Designing a minibinder for an HxlR family regulator

The starting design is a helical minibinder of 79 residues, modelled with its first and third helices lying against an HxlR family transcriptional regulator from Taibaiella chishuiensis.

Target sequence: MDALYVIGGKWKLPLILSLIQSPKRFNHIQNELQAISPKVLAKELKDLELNEFIRRIEEPGSPKTIVYHATAHSLSLKNVLYELGVWGGRHREVIKKSISRPL

Starting design: SEDEVIELIIRQFKFLLEVAKGKVSKSEIRENLELVEETLEEVKEEREKAKKEGEDTKILDKMIFLLILLEEYFRSVLQ

Here is the predicted structure of the unmutated complex.
Amino acid sequence: MDALYVIGGKWKLPLILSLIQSPKRFNHIQNELQAISPKVLAKELKDLELNEFIRRIEEPGSPKTIVYHATAHSLSLKNVLYELGVWGGRHREVIKKSISRPL
Amino acid sequence: SEDEVIELIIRQFKFLLEVAKGKVSKSEIRENLELVEETLEEVKEEREKAKKEGEDTKILDKMIFLLILLEEYFRSVLQ
């Protein structure tokens, strides 16, 4: 129960939330999170992997690439957000009027 | 109401990602932390009332959990 509240610091919770949105490569994560150095990002991702919040996966391709994914451990946070309507509240986000259906 | 708290929590997790992207000022973070703190106290009071009345607290427990995560994050980035 309480493992999620110990995800302290500037980067761990945003990293988990970013990867819950979609799997991402290292450089994509770094470009998304302003001012995180490669050294700090690598350390935070390693810590999260050791605690089973994320996972590194080789995706097929030429060349093969490493992609970071949120794990089932992190999905408990996603499930709580869904139960409260947060994830299913996409229509409540400020989205362009073109997706708020006319009429 | 519960719908208003849910909407606030949604907005706060979106805001948290913007904070991590470097798109917000510390003044904005402080304003949102105050809002989260106030909301957390309100939901805690509602949970105590529900307990006294023998009502299910499951959704209130989840709200409190998420508000504490938001509170801890915002405090950590303001340090």
């Amino acid at each position: 129960m309480d493992a999620l509240y110990v995800i302290g610091g500037k980067w761990k919770l945003p990293l988990i939330l970013s990867l819950i949105q979609s799997p991402k490569r290292f450089n994509h994560i770094q470009n998304e999170l302003q001012a995180i150095s490669p050294k700090v990002l690598a350390k935070e991702l390693k810590d999260l992997e050791l605690n089973e919040f994320i996972r590194r996966i080789e995706e097929p391709g030429s060349p093969k690439t490493i992609v970071y994914h949120a794990t089932a451990h992190s999905l408990s946070l996603k499930n709580v957000l869904y139960e409260l309507g947060v994830w299913g509240g996409r229509h409540r986000e400020v989205i362009k009027k073109s997706i708020s259906r006319p009429l | 109401s519960e719908d208003e708290v849910i909407e606030l929590i949604i907005r706060q997790f979106k805001f948290l990602l913007e904070v991590a992207k470097g798109k917000v000022s510390k003044s904005e973070i402080r304003e949102n932390l105050e809002l989260v703190e106030e909301t957390l106290e309100e939901v805690k009071e509602e949970r105590e009332k529900a307990k006294k009345e023998g009502e299910d607290t499951k959704i209130l427990d989840k709200m409190i959990f998420l508000l504490i995560l938001l509170e801890e994050y915002f405090r950590s980035v303001l340090q």

On the binder's helix 1, Ile6, Ile10 and Phe13 reach target Leu84, Val86, Leu17 and Leu81, while Leu16, Ala20 and Lys21 meet target Leu13, Pro14 and Glu32. Helix 3 runs from binder Ile59, on target Leu84, to binder Val77, on target Lys10. All structures and outcomes here are computed predictions, and none has been checked by experiment. Each variant is made from the baseline, the best design up to that point, and compared with it.

1. What does A20L do in helix 1, where the binder's alanine rests on target Pro14? It is predicted to impair binding severely, and the starting design remains the baseline. The variant cannot be placed reliably on the target, so there are no new contacts to interpret. Leucine may simply need more room than this site offers.

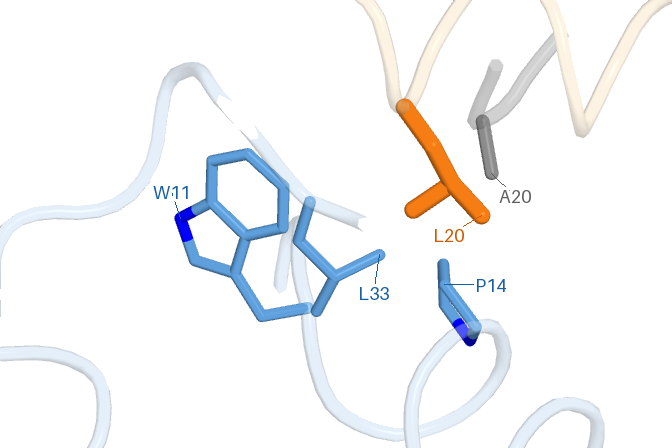
Binder mutation A20L, with the old side chain in gray, the new one in orange, and target Trp11, Pro14 and Leu33 in blue. The close-ups each come from a single predicted structure, whose polar contacts are dashed; the description keeps to bonds found in a majority of the models.

2. How does I10A fare, shortening a helix 1 side chain that touches target Val86? Predicted binding is about the same, and the mutation is not kept. The alanine still reaches Val86, but the binder shifts: its Ile9 joins that contact, its Lys21 leaves target Glu32, and its Phe65 leaves target Leu4. The full bulk of isoleucine seems unnecessary here.

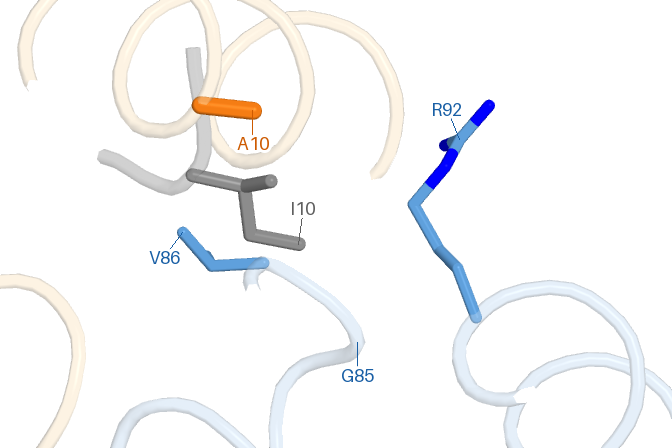
Binder mutation I10A with target Gly85, Val86 and Arg92.

3. What follows from K14P, at a helix 1 lysine with no lasting target contact? The mutation is computed to be favorable and enters the baseline. Proline makes no lasting contact either, but binder Leu16 now reaches target Leu17, and binder Leu17 meets target Pro14. Binder Tyr73 loses its hydrogen bond to the backbone of target Lys10. Proline usually disturbs a helix, and here it may bend helix 1 enough to bring its neighbors closer to the target.

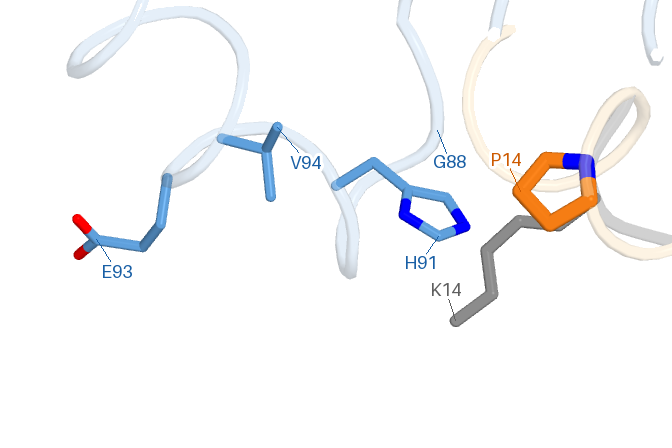
Binder mutation K14P with target Gly88, His91, Glu93 and Val94.

4. What happens when A20M puts a long, flexible side chain in place of the alanine on target Pro14? The computed effect is strongly unfavorable, so alanine stays. As with leucine, no dependable arrangement of the complex emerges. Both replacements are hydrophobic, which points to size as the likely problem.

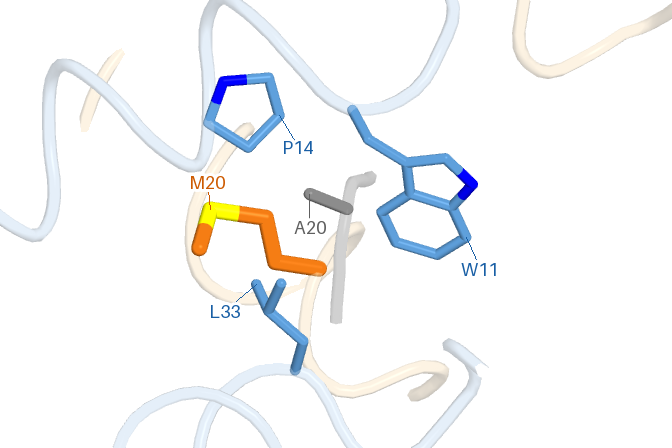
Binder mutation A20M with target Trp11, Pro14 and Leu33.

5. How does helix 3 respond to L66V, at a leucine lying against target Val80 and Leu81? This variant is predicted to impair binding greatly and is dropped. Valine touches target Leu81 and Leu84 as the binder moves, with binder Ala20 gaining target Trp11 and binder Leu17 losing target Pro14. Leucine's longer reach probably helps seat the binder on this hydrophobic patch.

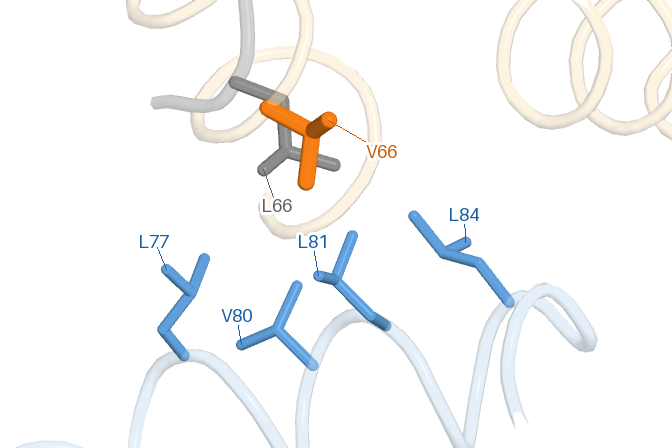
Binder mutation L66V with target Leu77, Val80, Leu81 and Leu84.

6. What is the effect of L17M in helix 1, where the binder's leucine contacts target Pro14 and Leu17? It is predicted to improve binding and is carried forward with K14P. Methionine touches the same two residues, so the contacts alone do not explain the gain. Its unbranched, flexible chain may follow the surface more closely.

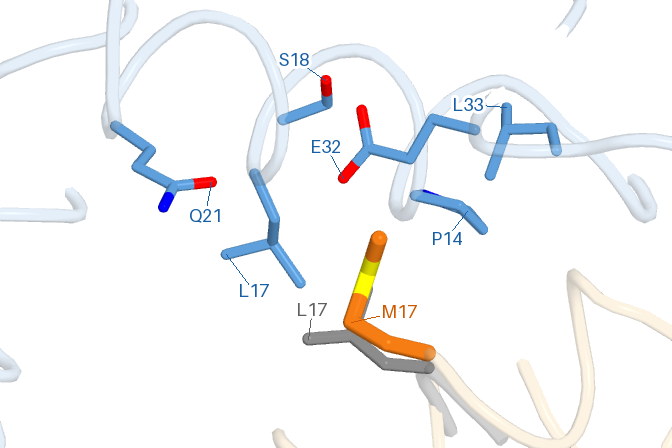
Binder mutation L17M with target Pro14, Leu17, Ser18, Gln21, Glu32 and Leu33.

7. What comes of I59F, which makes the helix 3 isoleucine on target Leu84 aromatic? It is computed to be highly unfavorable, and isoleucine is retained. Phenylalanine still meets Leu84, but the binder changes position and its Lys62 no longer rests against target Glu83. The rigid ring may fit only by displacing the helix.

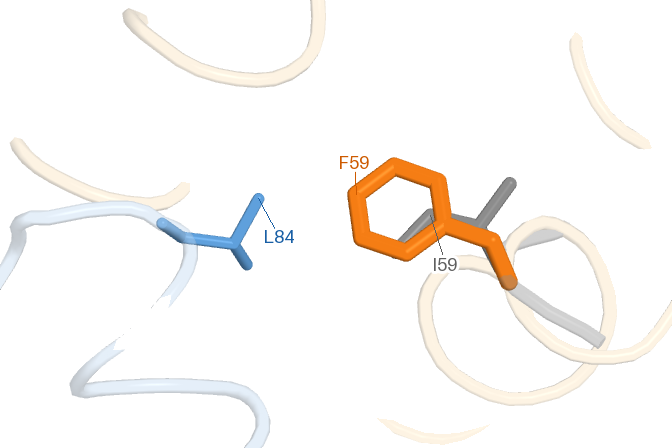
Binder mutation I59F beside target Leu84, with the old binder overlaid on the new pose.

8. How do E2L and D3E act together at the start of helix 1, where neither original residue holds a target contact? The pair is predicted to improve binding, and both join the baseline. Binder Leu2 now lies on target Trp87 and binder Glu3 on target His91, although binder Leu66 loses target Leu84. A hydrophobic side chain and a longer acidic one appear to extend the interface, but their separate contributions are unknown.

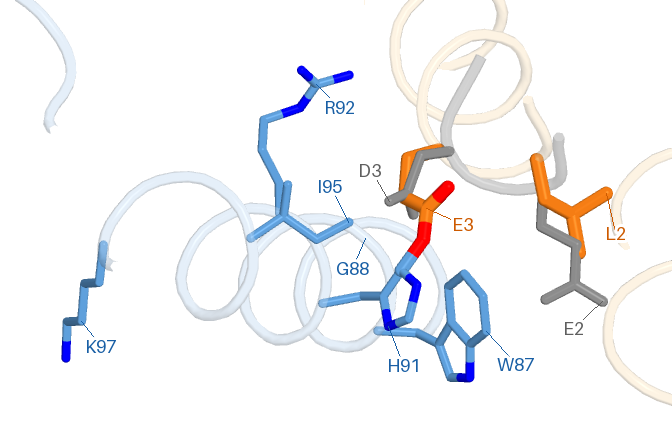
Binder mutations E2L and D3E with target Trp87, Gly88, His91, Arg92, Ile95 and Lys97.

9. What does V77D do near the end of helix 3, where valine leans on target Lys10? It is predicted to impair binding and is not adopted. Aspartate only grazes the lysine despite their opposite charges, while binder Phe65 picks up target Met1. Nonpolar contact with the lysine may matter more here than charge, and aspartate is also a poor helix former.

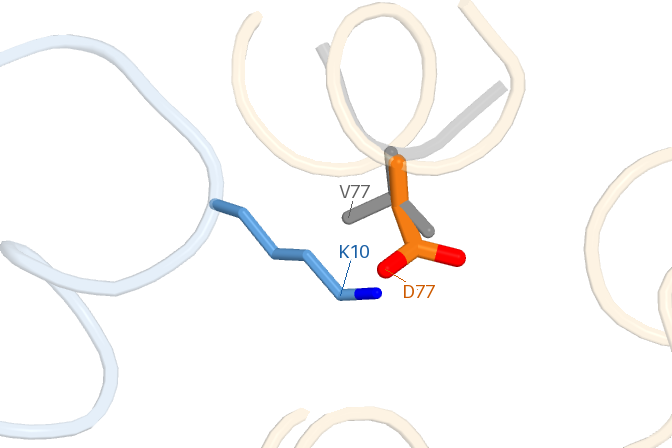
Binder mutation V77D with target Lys10.

10. What results from combining M17E and A20V, when both old residues touch target Pro14 and the methionine also touches target Leu17? The combination is computed to be very unfavorable, and neither mutation is kept. Glutamate holds no contact, whereas valine reaches target Trp11, Pro14 and Leu33. Binder Lys21 gains target Gln34, and binder Leu66 regains target Leu84. Lost hydrophobic contact at position 17, crowding at position 20, or both could be responsible.

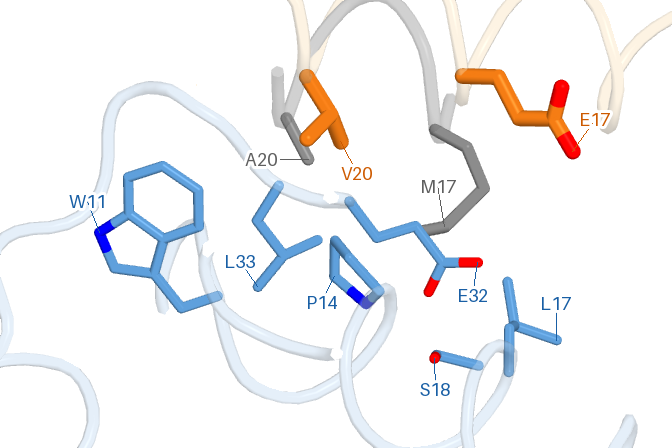
Binder mutations M17E and A20V with target Trp11, Pro14, Leu17, Ser18, Glu32 and Leu33.

11. How does helix 1 take E4F with I10L, given that the glutamate has no stable target contact and the isoleucine now only brushes target Leu81 and Gly85? Computed binding hardly changes, and the baseline stands. Phenylalanine finds no steady partner, while leucine settles against target Leu81 and Leu84. Binder Phe65 gains target Met1, and binder Tyr73 recovers its hydrogen bond to the backbone of target Lys10. The added contacts bring no evident benefit.

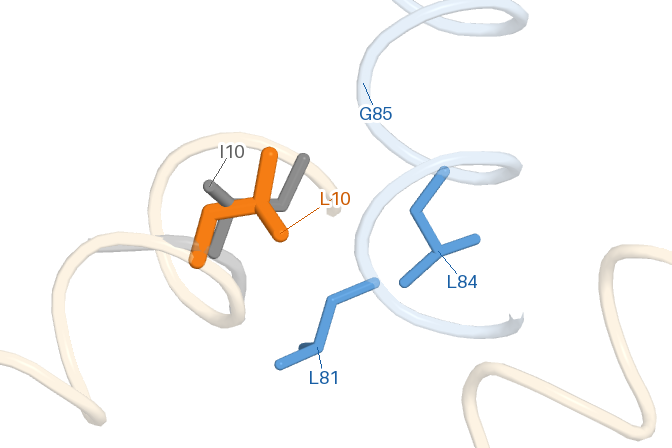
Binder mutation I10L with target Leu81, Leu84 and Gly85.

12. What does I10L do alone, replacing that same light contact with target Leu81 and Gly85? It too is predicted to be neutral and is left out. Leucine contacts target Leu84, binder Lys21 reaches target Leu33, and the hydrogen bond from binder Tyr73 returns again. With both alanine and leucine performing much like isoleucine, position 10 appears tolerant of size.

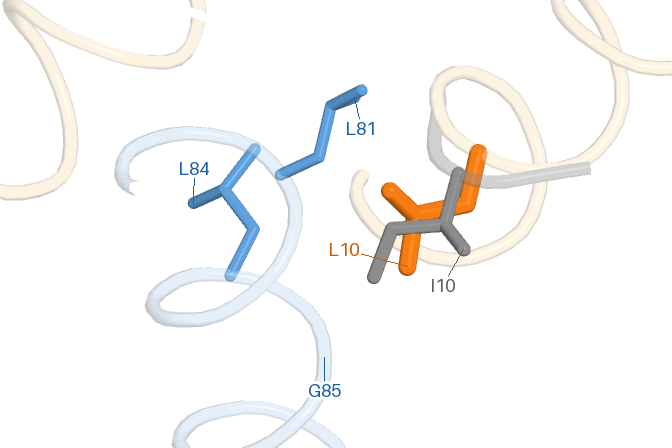
The single binder mutation I10L with target Leu81, Leu84 and Gly85.

13. What happens with L16V, which shortens the helix 1 leucine set against target Leu13, Pro14 and Leu17? The computed effect is favorable, and this variant becomes the baseline. Valine keeps all the same partners, so the contacts offer no clear explanation. One possibility is that a more compact hydrophobic side chain fits this spot with less strain.

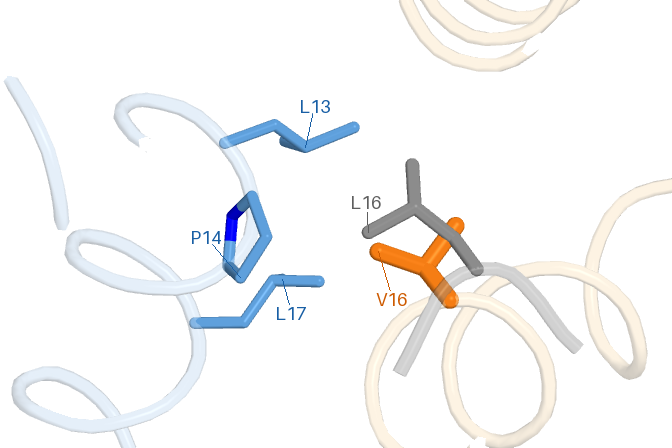
Binder mutation L16V with target Leu13, Pro14 and Leu17.

14. How does F65V fare, removing the helix 3 ring that covers target Leu4? Predicted binding is essentially unchanged, so phenylalanine stays. Valine touches target Met1 instead, binder Phe13 gains target Leu77, and binder Glu3 loses target Arg92. These exchanges may offset one another, and the ring does not seem essential.

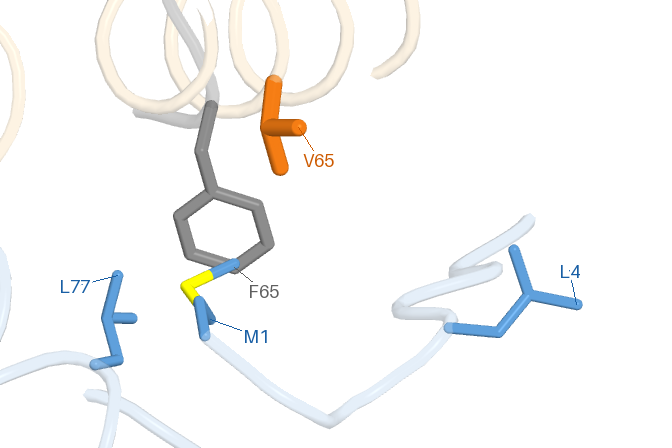
Binder mutation F65V with target Met1, Leu4 and Leu77.

15. What is the result of M63A, at a helix 3 methionine resting on target Leu84? The mutation is computed to be about neutral and is not taken forward. Alanine makes only a glancing contact with Leu84. The methionine probably adds little, perhaps because other binder residues, such as Ile59, also cover that leucine.

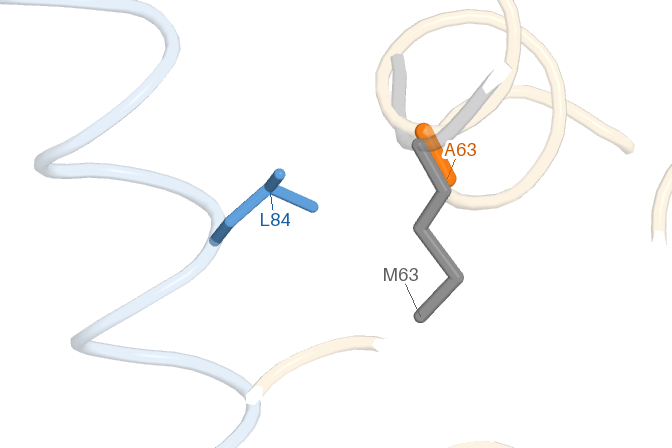
Binder mutation M63A with target Leu84.

16. What does L67A change, at a helix 3 leucine with no regular target contact? It makes little difference to predicted binding, and the baseline is kept. Alanine also stays off the target. Elsewhere, target Arg92 loses both its contact with binder Glu3 and its salt bridge with binder Glu7, which suggests that neither interaction is decisive.

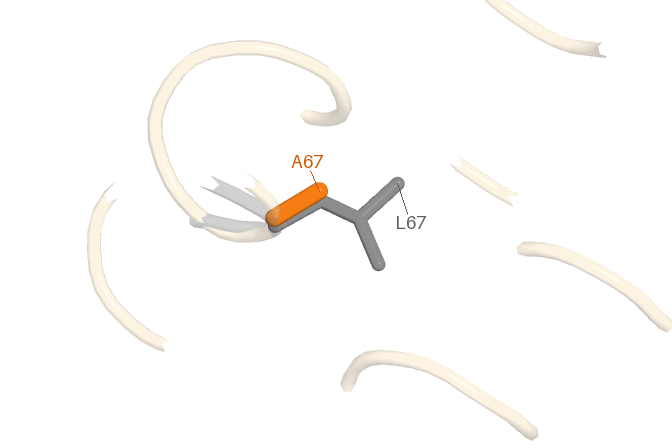
Binder mutation L67A, with no target residue near enough to draw.

17. What follows when Y73E puts a charge in place of the helix 3 tyrosine on target Lys10, Leu13 and Pro14? Computed binding stays roughly level, and tyrosine is retained. Glutamate reaches the same residues. Binder Leu66 gains target Leu84, while binder Phe65 and Leu69 lose target Leu4 and Ile7, respectively. Attraction to the lysine might make up for the missing ring, though no salt bridge is seen.

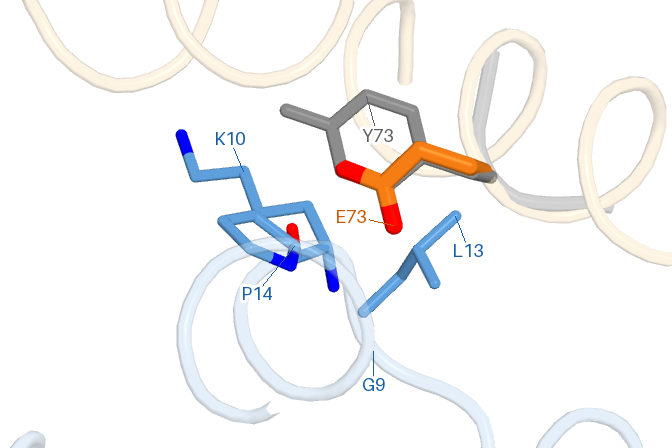
Binder mutation Y73E with target Gly9, Lys10, Leu13 and Pro14.

18. What comes of E34K, a charge reversal at a helix 2 position that does not engage the target? No appreciable change in binding is predicted, and the mutation is set aside. Lysine likewise finds no partner, although binder Leu66 gains target Leu84. The site is probably too far from the interface for its charge to matter.

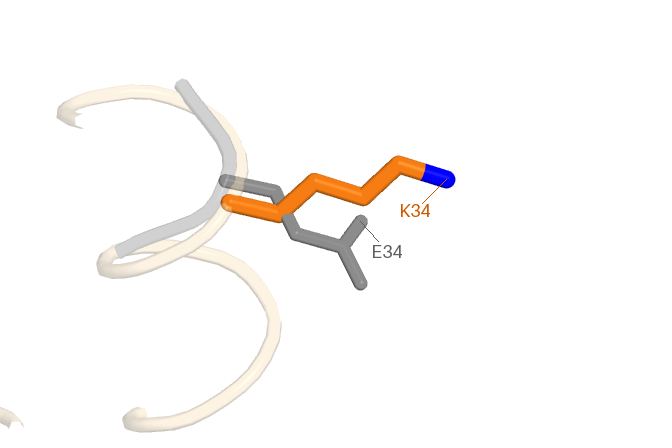
Binder mutation E34K, with no target residue close enough to show.

The best design overall is variant 13, which carries E2L, D3E, K14P, L16V and L17M. It is predicted to bind far better than the starting design, and its interface is modelled with confidence.

Final design: SLEEVIELIIRQFPFVMEVAKGKVSKSEIRENLELVEETLEEVKEEREKAKKEGEDTKILDKMIFLLILLEEYFRSVLQ

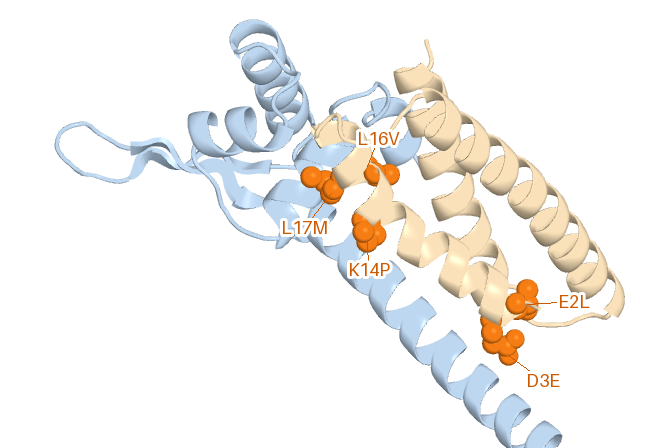
The whole final complex, with the target in pale blue, the binder in pale orange, and side chains that differ from the start as orange spheres.

The predictions favor a largely hydrophobic binding face with carefully sized side chains. Around target Leu13, Pro14 and Leu17, they prefer a compact valine at binder position 16, a flexible methionine at 17 and a small alanine at 20. Proline at 14 helps, apparently indirectly. Along target Val80, Leu81 and Leu84, they favor keeping binder Ile59 and Leu66. Binder Phe13 spans the two patches and binder Lys62 forms a salt bridge with target Glu83, though neither is varied here. Binder Leu2 and Glu3 are favored as a pair: in the final model the leucine lies on target Trp87 and the glutamate hydrogen bonds to target His91.

The changes to avoid in the binder, by these predictions, are a bulky residue at 20, phenylalanine at 59, the shorter valine at 66, aspartate in place of Val77, and glutamate at 17 combined with valine at 20. Binder positions 10, 34, 63, 65, 67 and 73 tolerate the replacements tried. Across this interface, predicted binding seems to depend more on how well a few side chains fit than on adding contacts.